An isoleucine on the N-terminal helix of a cytidine deaminase from the Parcubacteria group lies under three side chains of our starting design, a 79-residue minibinder. The binder lays its sheet across that helix and reaches the neighbouring loops. All structures and outcomes here are computed, so read every effect on binding as a prediction.

Target: MLPDSYAVILAARAMEATKKAYAPYSNFPVGAAVAHTSKIAIGCNVENQSFGLTMCAERVAIYSAITTGWLNKTTKITALAVYAVNQDYVKPCGACLQVISEFADENTVILLMDRSNGPIKQLKFADLLPQAFSLE

Starting binder: DIYIEEYEEAGNKVIKYIFKLKDGTILIIYVVEIEDDLIIYVKEIKDGKEKYLMISMPKNKNLSPKDILEIVIKKLKEQ

The predicted pose of the binder on its target:
């Protein structure tokens, strides 16, 4: 699993990202931080009146990492942290897990955060979405 | 006893403290500067039990190791 300082930094970046969330319909701000080694991108959820158009924080972070130029098919996600101000240890939804899987490997870690005084939880991505859909 | 290490991790300034208190309690503390905030993550090891705490506050210049310990102890007592 990841060193504590690395996990804390991603957790902190995810918490920072929640401050920018556009969540007027759910009042459920979420932030995410995605990393490959020392490169980090952040994202927050962006809701739409048409709820099917709402974009989760995890996907926003991944899209930012791609446009910034460091995330691609040969670089893999080291870790992705998710923080929600209204719920402890929120896991990525199935759609977000599928998006993450495009750039995940056996070492990819999902970091879940508690609003209160619980530890930062580290889960292997493969435990959250085993045998993800692939065109292979 | 106090251990202090300063470094950068993924572009962020980090200060790691380890405090060993008289009662045998160990506090492992990471202080991270992110934008305009200071994030303090605490792992308390006491009587074989682990307790965790994350504190977010505005950046404050000139916080000493003693200041950090006092903030952490105060927050731990509020649990």
């Amino acid at each position: 699993m990841l060193p504590d300082s690395y996990a804390v930094i991603l957790a902190a970046r995810a918490m920072e990202a929640t401050k920018k969330a556009y969540a007027p319909y759910s009042n459920f701000p979420v932030g995410a931080a995605v990393a490959h080694t020392s490169k980090i991108a952040i994202g927050c959820n962006v809701e739409n009146q048409s709820f099917g158009l709402t974009m989760c924080a995890e996907r926003v972070a991944i899209y930012s990492a791609i446009t910034t130029g460091w995330l691609n098919k040969t670089t893999k996600i080291t870790a992705l942290a998710v923080y929600a101000v209204n719920q402890d240890y929120v896991k990525p939804c199935g759609a977000c897990l599928q998006v993450i899987s495009e750039f995940a490997d056996e070492n990819t870690v999902i970091l879940l955060m508690d609003r209160s005084n619980g530890p930062i939880k580290q889960l292997k991505f493969a435990d959250l979405l085993p045998q993800a859909f692939s065109l292979e | 006893d106090i251990y202090i290490e300063e470094y950068e991790e993924a572009g962020n300034k980090v200060i790691k403290y380890i405090f060993k208190l008289k009662d045998g309690t160990i506090l492992i503390i990471y202080v991270v500067e992110i934008e305009d905030d200071l994030i303090i993550y605490v792992k308390e090891i006491k009587d074989g039990k682990e307790k965790y705490l994350m504190i977010s506050m505005p950046k404050n210049k000139n916080l000493s190791p003693k200041d950090i310990l006092e903030i952490v102890i105060k927050k731990l007592k509020e649990q």

Each round mutates the incumbent, the best binder so far. Numbered residues are the binder's unless marked as the target's.

## Round 1: strands 4 and 5

The p.Asp37Glu + p.Leu53Phe variant is predicted to associate about as readily as the incumbent, which stays. The longer Glu37 forms a salt bridge with target Lys19, while position 53 only grazes target Asn117 either way. Solvent competition may explain why the ion pair brings so little.

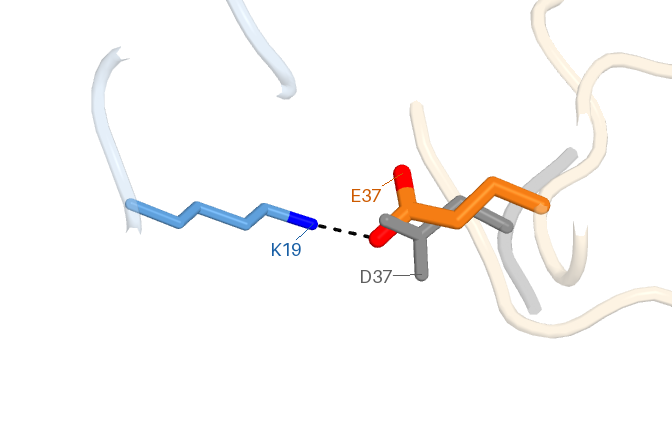
p.Asp37Glu beside target Lys19, with the old side chain gray, the new one orange and target residues blue. Only one of the repeated predictions is pictured each time, with dashes for its possible hydrogen bonds; the text goes by what most predictions agree on, which may be fewer bonds.

## Round 2: the loop after strand 3

The model suggests that p.Ile34Leu leaves affinity roughly where it was, and it is not kept. Ile34 merely brushes the helix, whereas leucine settles against target Ala12 and Glu16, and Val32 also reaches that alanine. The closer fit brings no evident benefit.

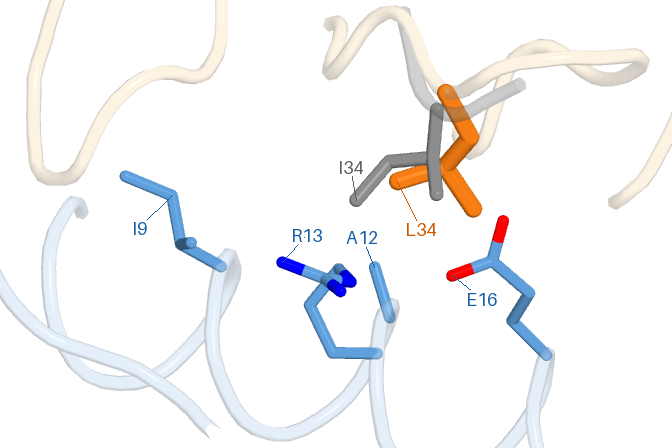
p.Ile34Leu with target Ile9, Ala12, Arg13 and Glu16.

## Round 3: positions 35, 37 and 54

Judged against the incumbent, p.Glu35Asp + p.Asp37Ser + p.Met54Glu has a looser predicted hold and is dropped. Asp35 withdraws from the like charge of target Glu16, to which Ser37 now hydrogen-bonds. However, Glu54 gives up methionine's packing on target Met15 and Ile120. I suspect the carboxylate on this greasy patch, though three changes are confounded.

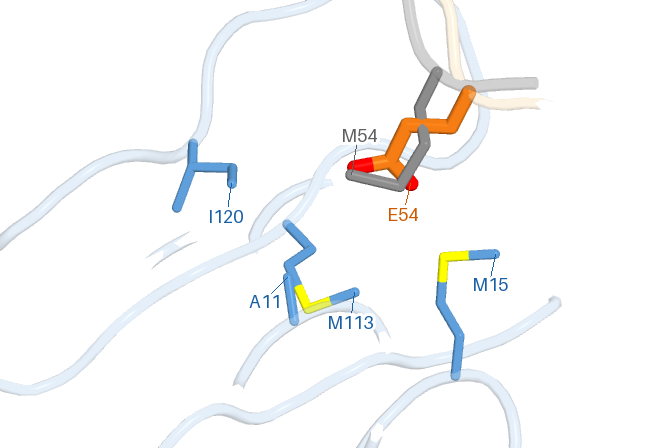
p.Met54Glu with target Ala11, Met15, Met113 and Ile120.

## Round 4: the tyrosine on strand 4

The p.Tyr41Leu substitution sharply reduces predicted affinity and is rejected. Tyr41 packs on target Val8 and Ile120 and hydrogen-bonds to the latter's backbone. Leucine retains only the valine contact, so hydrophobicity alone seems insufficient without tyrosine's reach and hydroxyl.

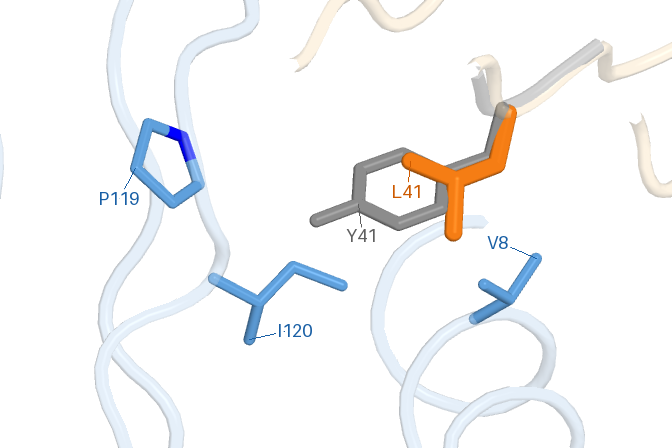
p.Tyr41Leu with target Val8, Pro119 and Ile120.

## Round 5: strands 1 and 2

With p.Tyr7Ser + p.Asn12Lys, computed association is much like the incumbent's, so neither is kept. Ser7 loses tyrosine's packing and hydrogen bond with target Ser5, while Lys12 rests on target Ile9 as asparagine does. The Tyr7 contacts look dispensable.

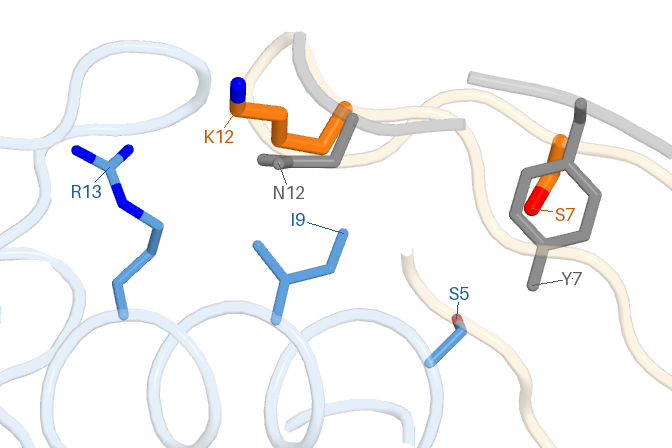
p.Asn12Lys and p.Tyr7Ser with target Ser5, Ile9 and Arg13.

## Round 6: the tyrosine on strand 5

Modelling p.Tyr52Phe leaves affinity essentially unchanged, and tyrosine stays. Both rings lie on target Gly118 and Pro119. Aromatic faces stack well on such a flat stretch, and the hydroxyl appears unnecessary.

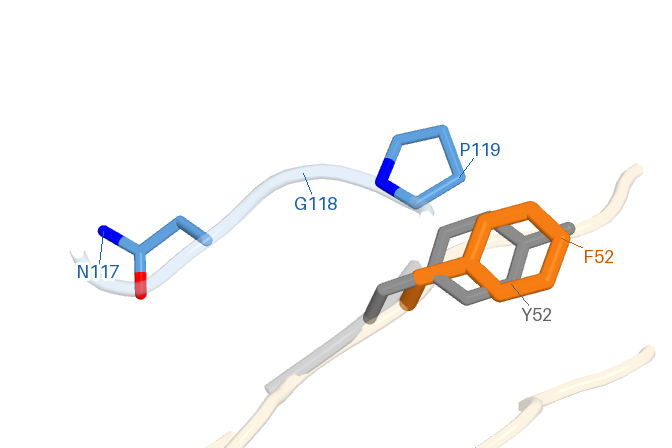
p.Tyr52Phe with target Asn117, Gly118 and Pro119.

## Round 7: strand 1 and its loop

The predicted hold of p.Glu5Arg + p.Ala10Met is firmer, making it the new incumbent. Ala10 touches only target Ser38; methionine extends to target Tyr6, Ile9 and Ile40 as well. Covering that hydrophobic surface is the likelier cause, since position 5 makes no steady contact, but the charge reversal could contribute.

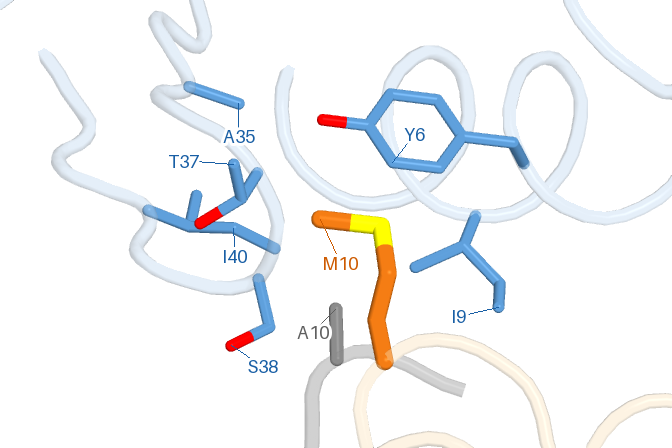
p.Ala10Met with target Tyr6, Ile9, Ala35, Thr37, Ser38 and Ile40.

## Round 8: positions 6, 34 and 56

The p.Glu6Lys + p.Ile34Leu + p.Ser56Gln combination enhances predicted affinity, and all three are carried forward. Leu34 shifts from target Ile9 to target Ala12 and Glu16, Gln56 newly reaches target Met15, and Lys6 stays off the interface. Val14, Tyr30 and Val32 gain helix contacts as Tyr7 and Glu9 lose some. Leu34 alone was neutral earlier, so the gain may depend on its partners or the new background.

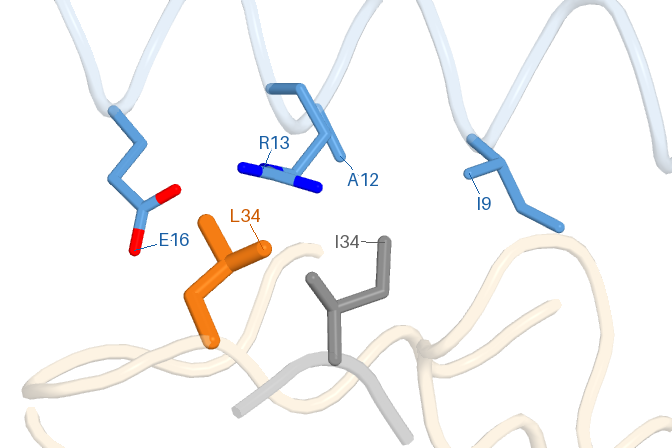
p.Ile34Leu with target Ile9, Ala12, Arg13 and Glu16.

## Round 9: positions 7 and 35

The p.Tyr7Phe + p.Glu35Gln variant should associate about as readily as the incumbent, which stands. Phe7 swaps a hydrogen bond to target Ser5 for packing. Gln35 removes the like charge near target Glu16 while preserving the backbone hydrogen bond to it, so that repulsion seems to cost little.

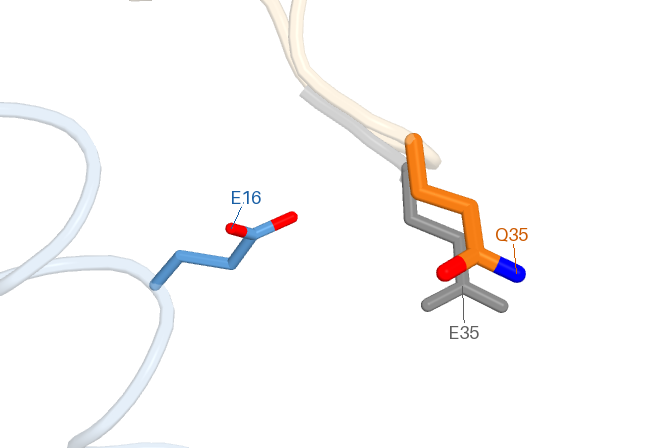
p.Glu35Gln beside target Glu16.

## Round 10: positions 10, 34 and 37

The model gives p.Met10Ile + p.Leu34Phe + p.Asp37Asn lower affinity, and it is discarded. Ile10 keeps methionine's partners, but Phe34 moves off target Glu16 toward target Ile9 and Arg13. Asn37 forfeits the salt bridge that Asp37 now makes with target Lys19. Tyr30, Val32 and Glu35 lose contacts while strand 1 regains some, perhaps because the bulky ring reseats the sheet.

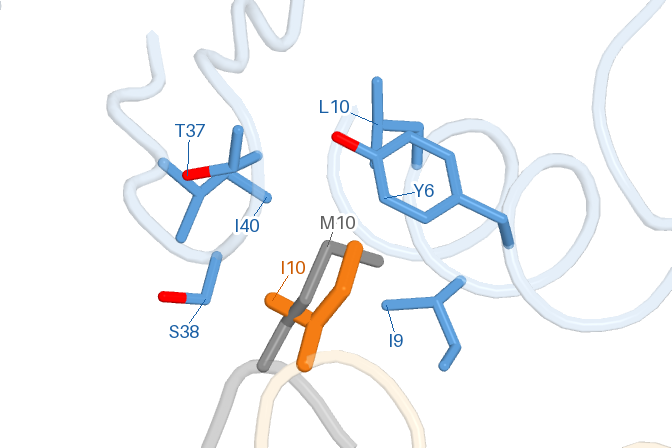
p.Met10Ile with target Tyr6, Ile9, Leu10, Thr37, Ser38 and Ile40.

## Round 11: the binder's helix

Against the incumbent, p.Ile68Met has a firmer computed grip and takes over. Neither side chain makes steady contact with the target, although Val32 gains packing on target Val8. The effect may be indirect; the contacts do not really explain it.

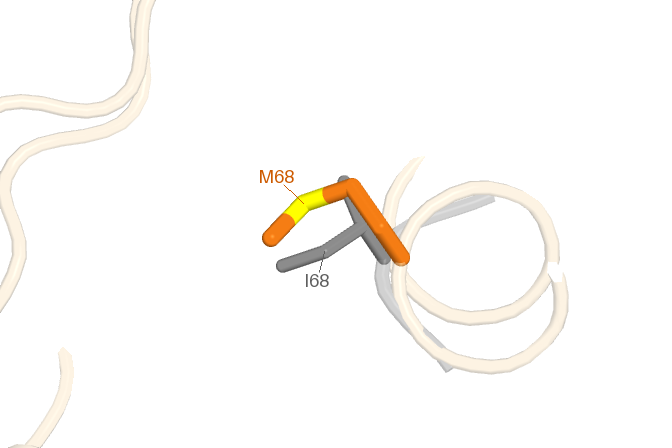
p.Ile68Met, with no target residue close enough to draw.

## Round 12: position 56

The p.Gln56Tyr substitution reduces predicted affinity, so glutamine stays. Tyrosine still packs on target Met15 and adds a hydrogen bond to target Lys19. Elsewhere, Tyr7 loses its bond to target Ser5 and Val32 leaves target Val8, suggesting that accommodating the ring disturbs the wider fit.

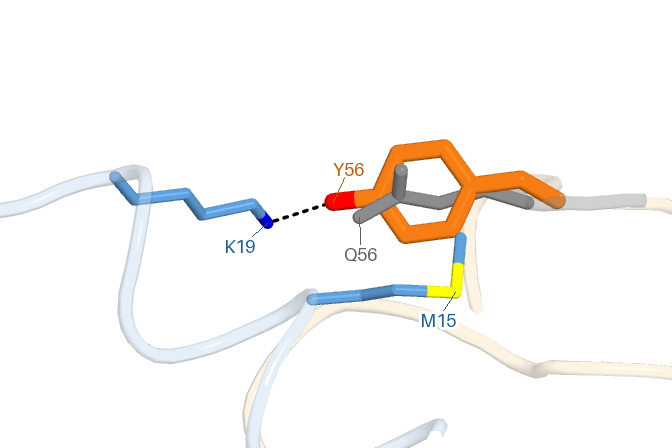
p.Gln56Tyr with target Met15 and Lys19.

## Round 13: position 9

The p.Glu9Trp variant is expected to associate about as well as the incumbent and is not adopted. Tryptophan trades a hydrogen bond to target Ser5 for packing on target Tyr6, still touching target Ile9. Tyr7 and Met10 gain some packing while Val32 and Gln56 lose some, apparently an even exchange.

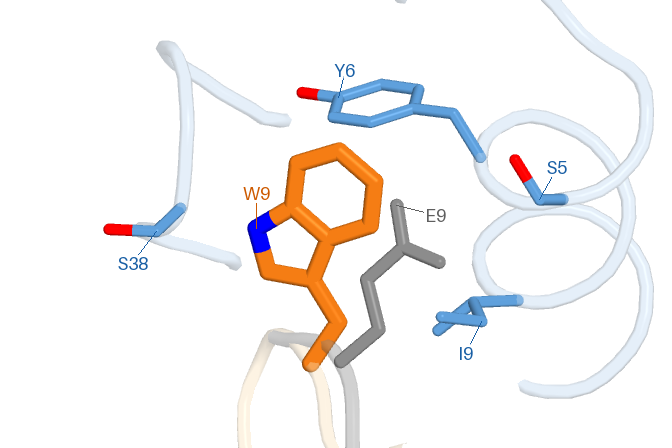
p.Glu9Trp with target Ser5, Tyr6, Ile9 and Ser38.

## Round 14: positions 12, 41 and 79

The model puts affinity far lower for p.Asn12Lys + p.Tyr41Val + p.Gln79Gly, which is rejected. It cannot place this binder with confidence, so no new contacts can be read. Valine lacks tyrosine's reach toward target Ile120, and glycine removes the side chain that met target Asn117. Lys12 was tolerated in round 5, and round 4 points to position 41.

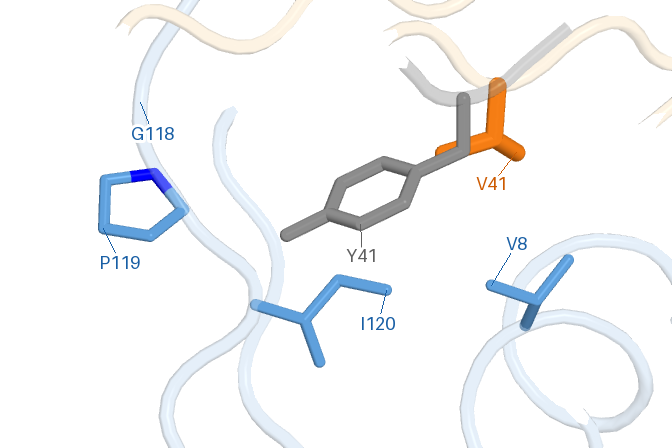
p.Tyr41Val with target Val8, Gly118, Pro119 and Ile120.

## Round 15: positions 10, 41 and 52

The modelled hold of p.Met10Gly + p.Tyr41Phe + p.Tyr52Leu is much looser, and the incumbent remains. Gly10 all but vacates methionine's patch, Phe41 keeps its packing but cannot bond to the backbone of target Ile120, and Leu52 loses target Gly118. Three more contacts with the helix disappear, though Lys43 gains a salt bridge to target Asp4. The hydroxyl's share of the loss cannot be separated out.

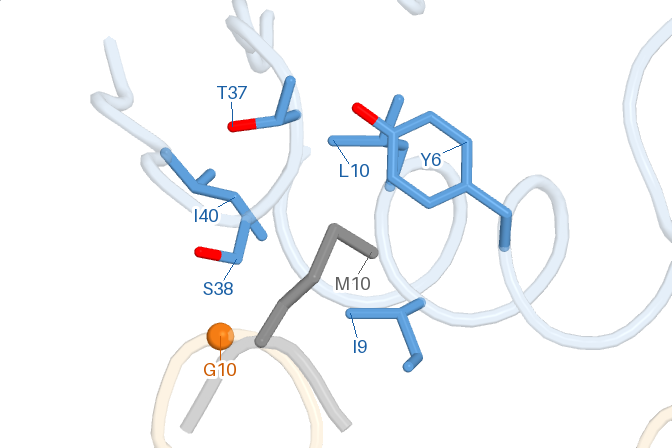
p.Met10Gly with target Tyr6, Ile9, Leu10, Thr37, Ser38 and Ile40.

## Round 16: positions 12 and 56

The p.Asn12Leu + p.Gln56Glu pair lowers predicted affinity and is set aside. Leu12 leaves target Ile9 for target Arg13, while Glu56 stays on target Met15 and forms a salt bridge with target Lys19. Tyr7 and Glu9 both lose their hydrogen bonds to target Ser5. Once again, a new bond to the lysine brings no net gain.

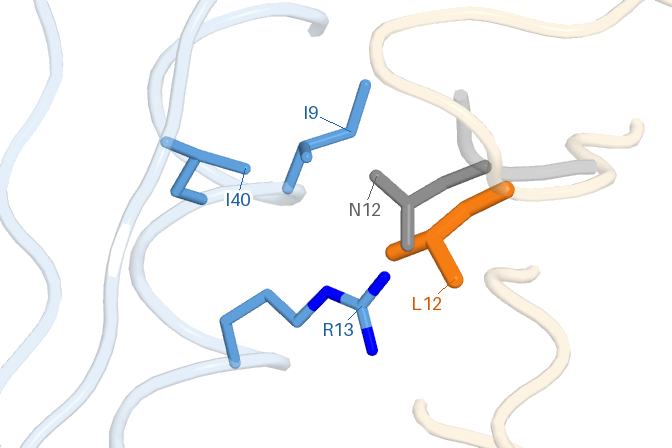
p.Asn12Leu with target Ile9, Arg13 and Ile40.

## Round 17: positions 9 and 39

The p.Glu9Trp + p.Ile39Glu variant is predicted to associate far less readily and is dropped. The binder adopts a different pose, with Trp9 on target Tyr6, Ile9 and Ser38. Glu39 abandons isoleucine's packing on target Ala12 and Met15. Because Trp9 alone was neutral, the likely cause is the charge at this nonpolar contact.

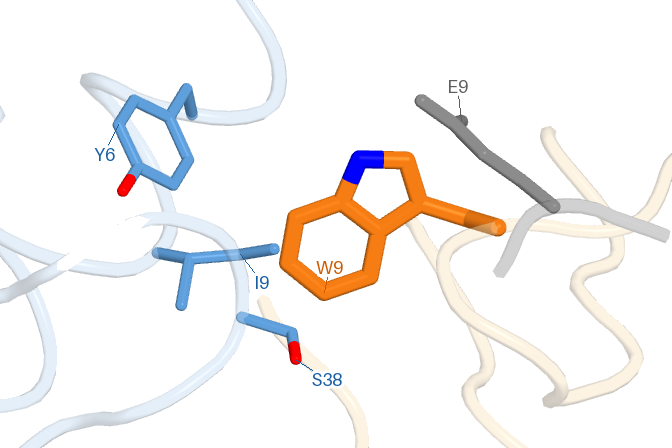
p.Glu9Trp with target Tyr6, Ile9 and Ser38, the old binder laid onto the new pose.

## Round 18: positions 7, 37 and 79

Computed affinity falls steeply with p.Tyr7Gln + p.Asp37Tyr + p.Gln79Arg, and none is kept. Gln7 preserves the bond to target Ser5, and Arg79 adds one to the backbone of target Asn117. Tyr37 replaces the salt bridge to target Lys19 with packing, while Glu35 and Gln56 lose their contacts nearby. Crowding there is plausible, but the contacts hardly explain so large a drop.

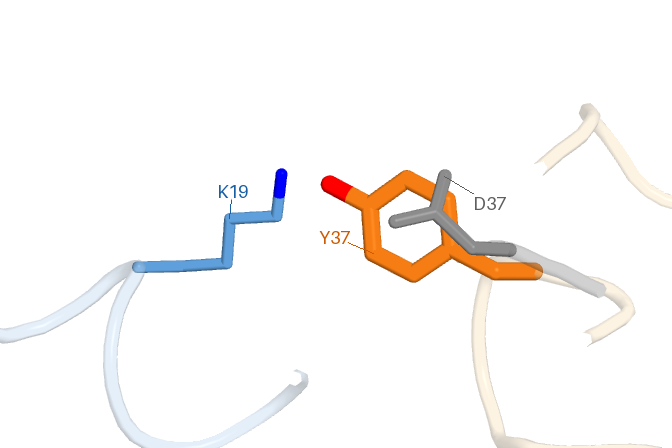
p.Asp37Tyr beside target Lys19.

## Round 19: positions 9, 12 and 41

Beside the incumbent, p.Glu9Met + p.Asn12Glu + p.Tyr41Ile has a much looser predicted hold and is rejected. Met9 trades its hydrogen bond for more helix packing, and Glu12 gains a salt bridge with target Arg13. Ile41, like leucine earlier, loses target Ile120 altogether, probably the main cost. Val32 also slips off target Val8 and Ile9.

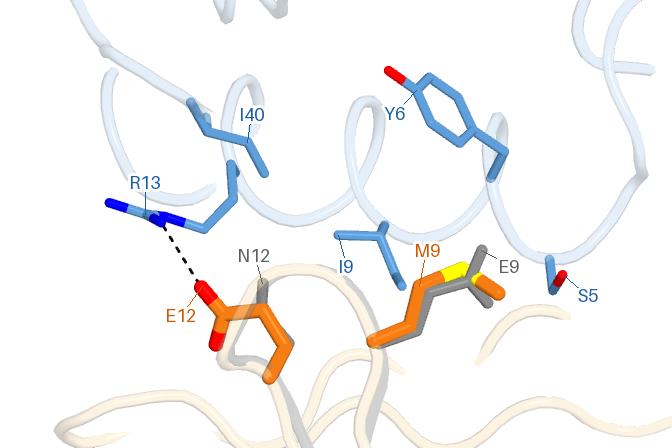
p.Glu9Met and p.Asn12Glu with target Ser5, Tyr6, Ile9, Arg13 and Ile40.

## What the target wants

The best design is the round 11 incumbent, p.Glu5Arg + p.Glu6Lys + p.Ala10Met + p.Ile34Leu + p.Ser56Gln + p.Ile68Met. It is predicted to bind far better than the start, with a confidently modelled interface.

Final binder: DIYIRKYEEMGNKVIKYIFKLKDGTILIIYVVELEDDLIIYVKEIKDGKEKYLMIQMPKNKNLSPKDMLEIVIKKLKEQ

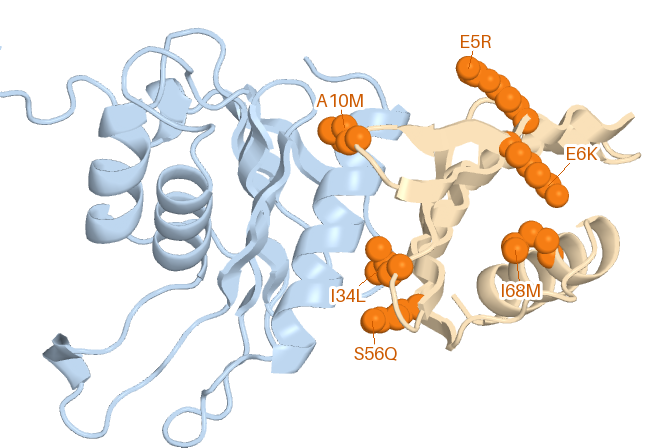
The final complex, with the target pale blue, the binder pale orange and side chains that differ from the start as orange spheres.

The predictions favor Tyr41 above all, spanning target Val8 and Ile120 and bonding to the latter's backbone; every variant lacking it fares far worse. They also favor nonpolar cover for the helix, with Val32, Leu34 and Ile39 around target Ala12 and Met54 on target Met15 and Ile120. With less certainty, since these were mostly changed in combination, they favor methionine at 10 to reach target Tyr6, Ile9 and Ile40, an aromatic ring at 52 over target Gly118 and Pro119, and Asp37 and Gln56 at the rim.

Positions 7, 9 and 35 look tolerant. The models argue against shortening 41 or 10, placing carboxylates at 39 or 54, and introducing bulky rings at 34, 37 or 56. Nor do they reward extra bonds to target Lys19 or Arg13, so preserving the nonpolar fit should come first.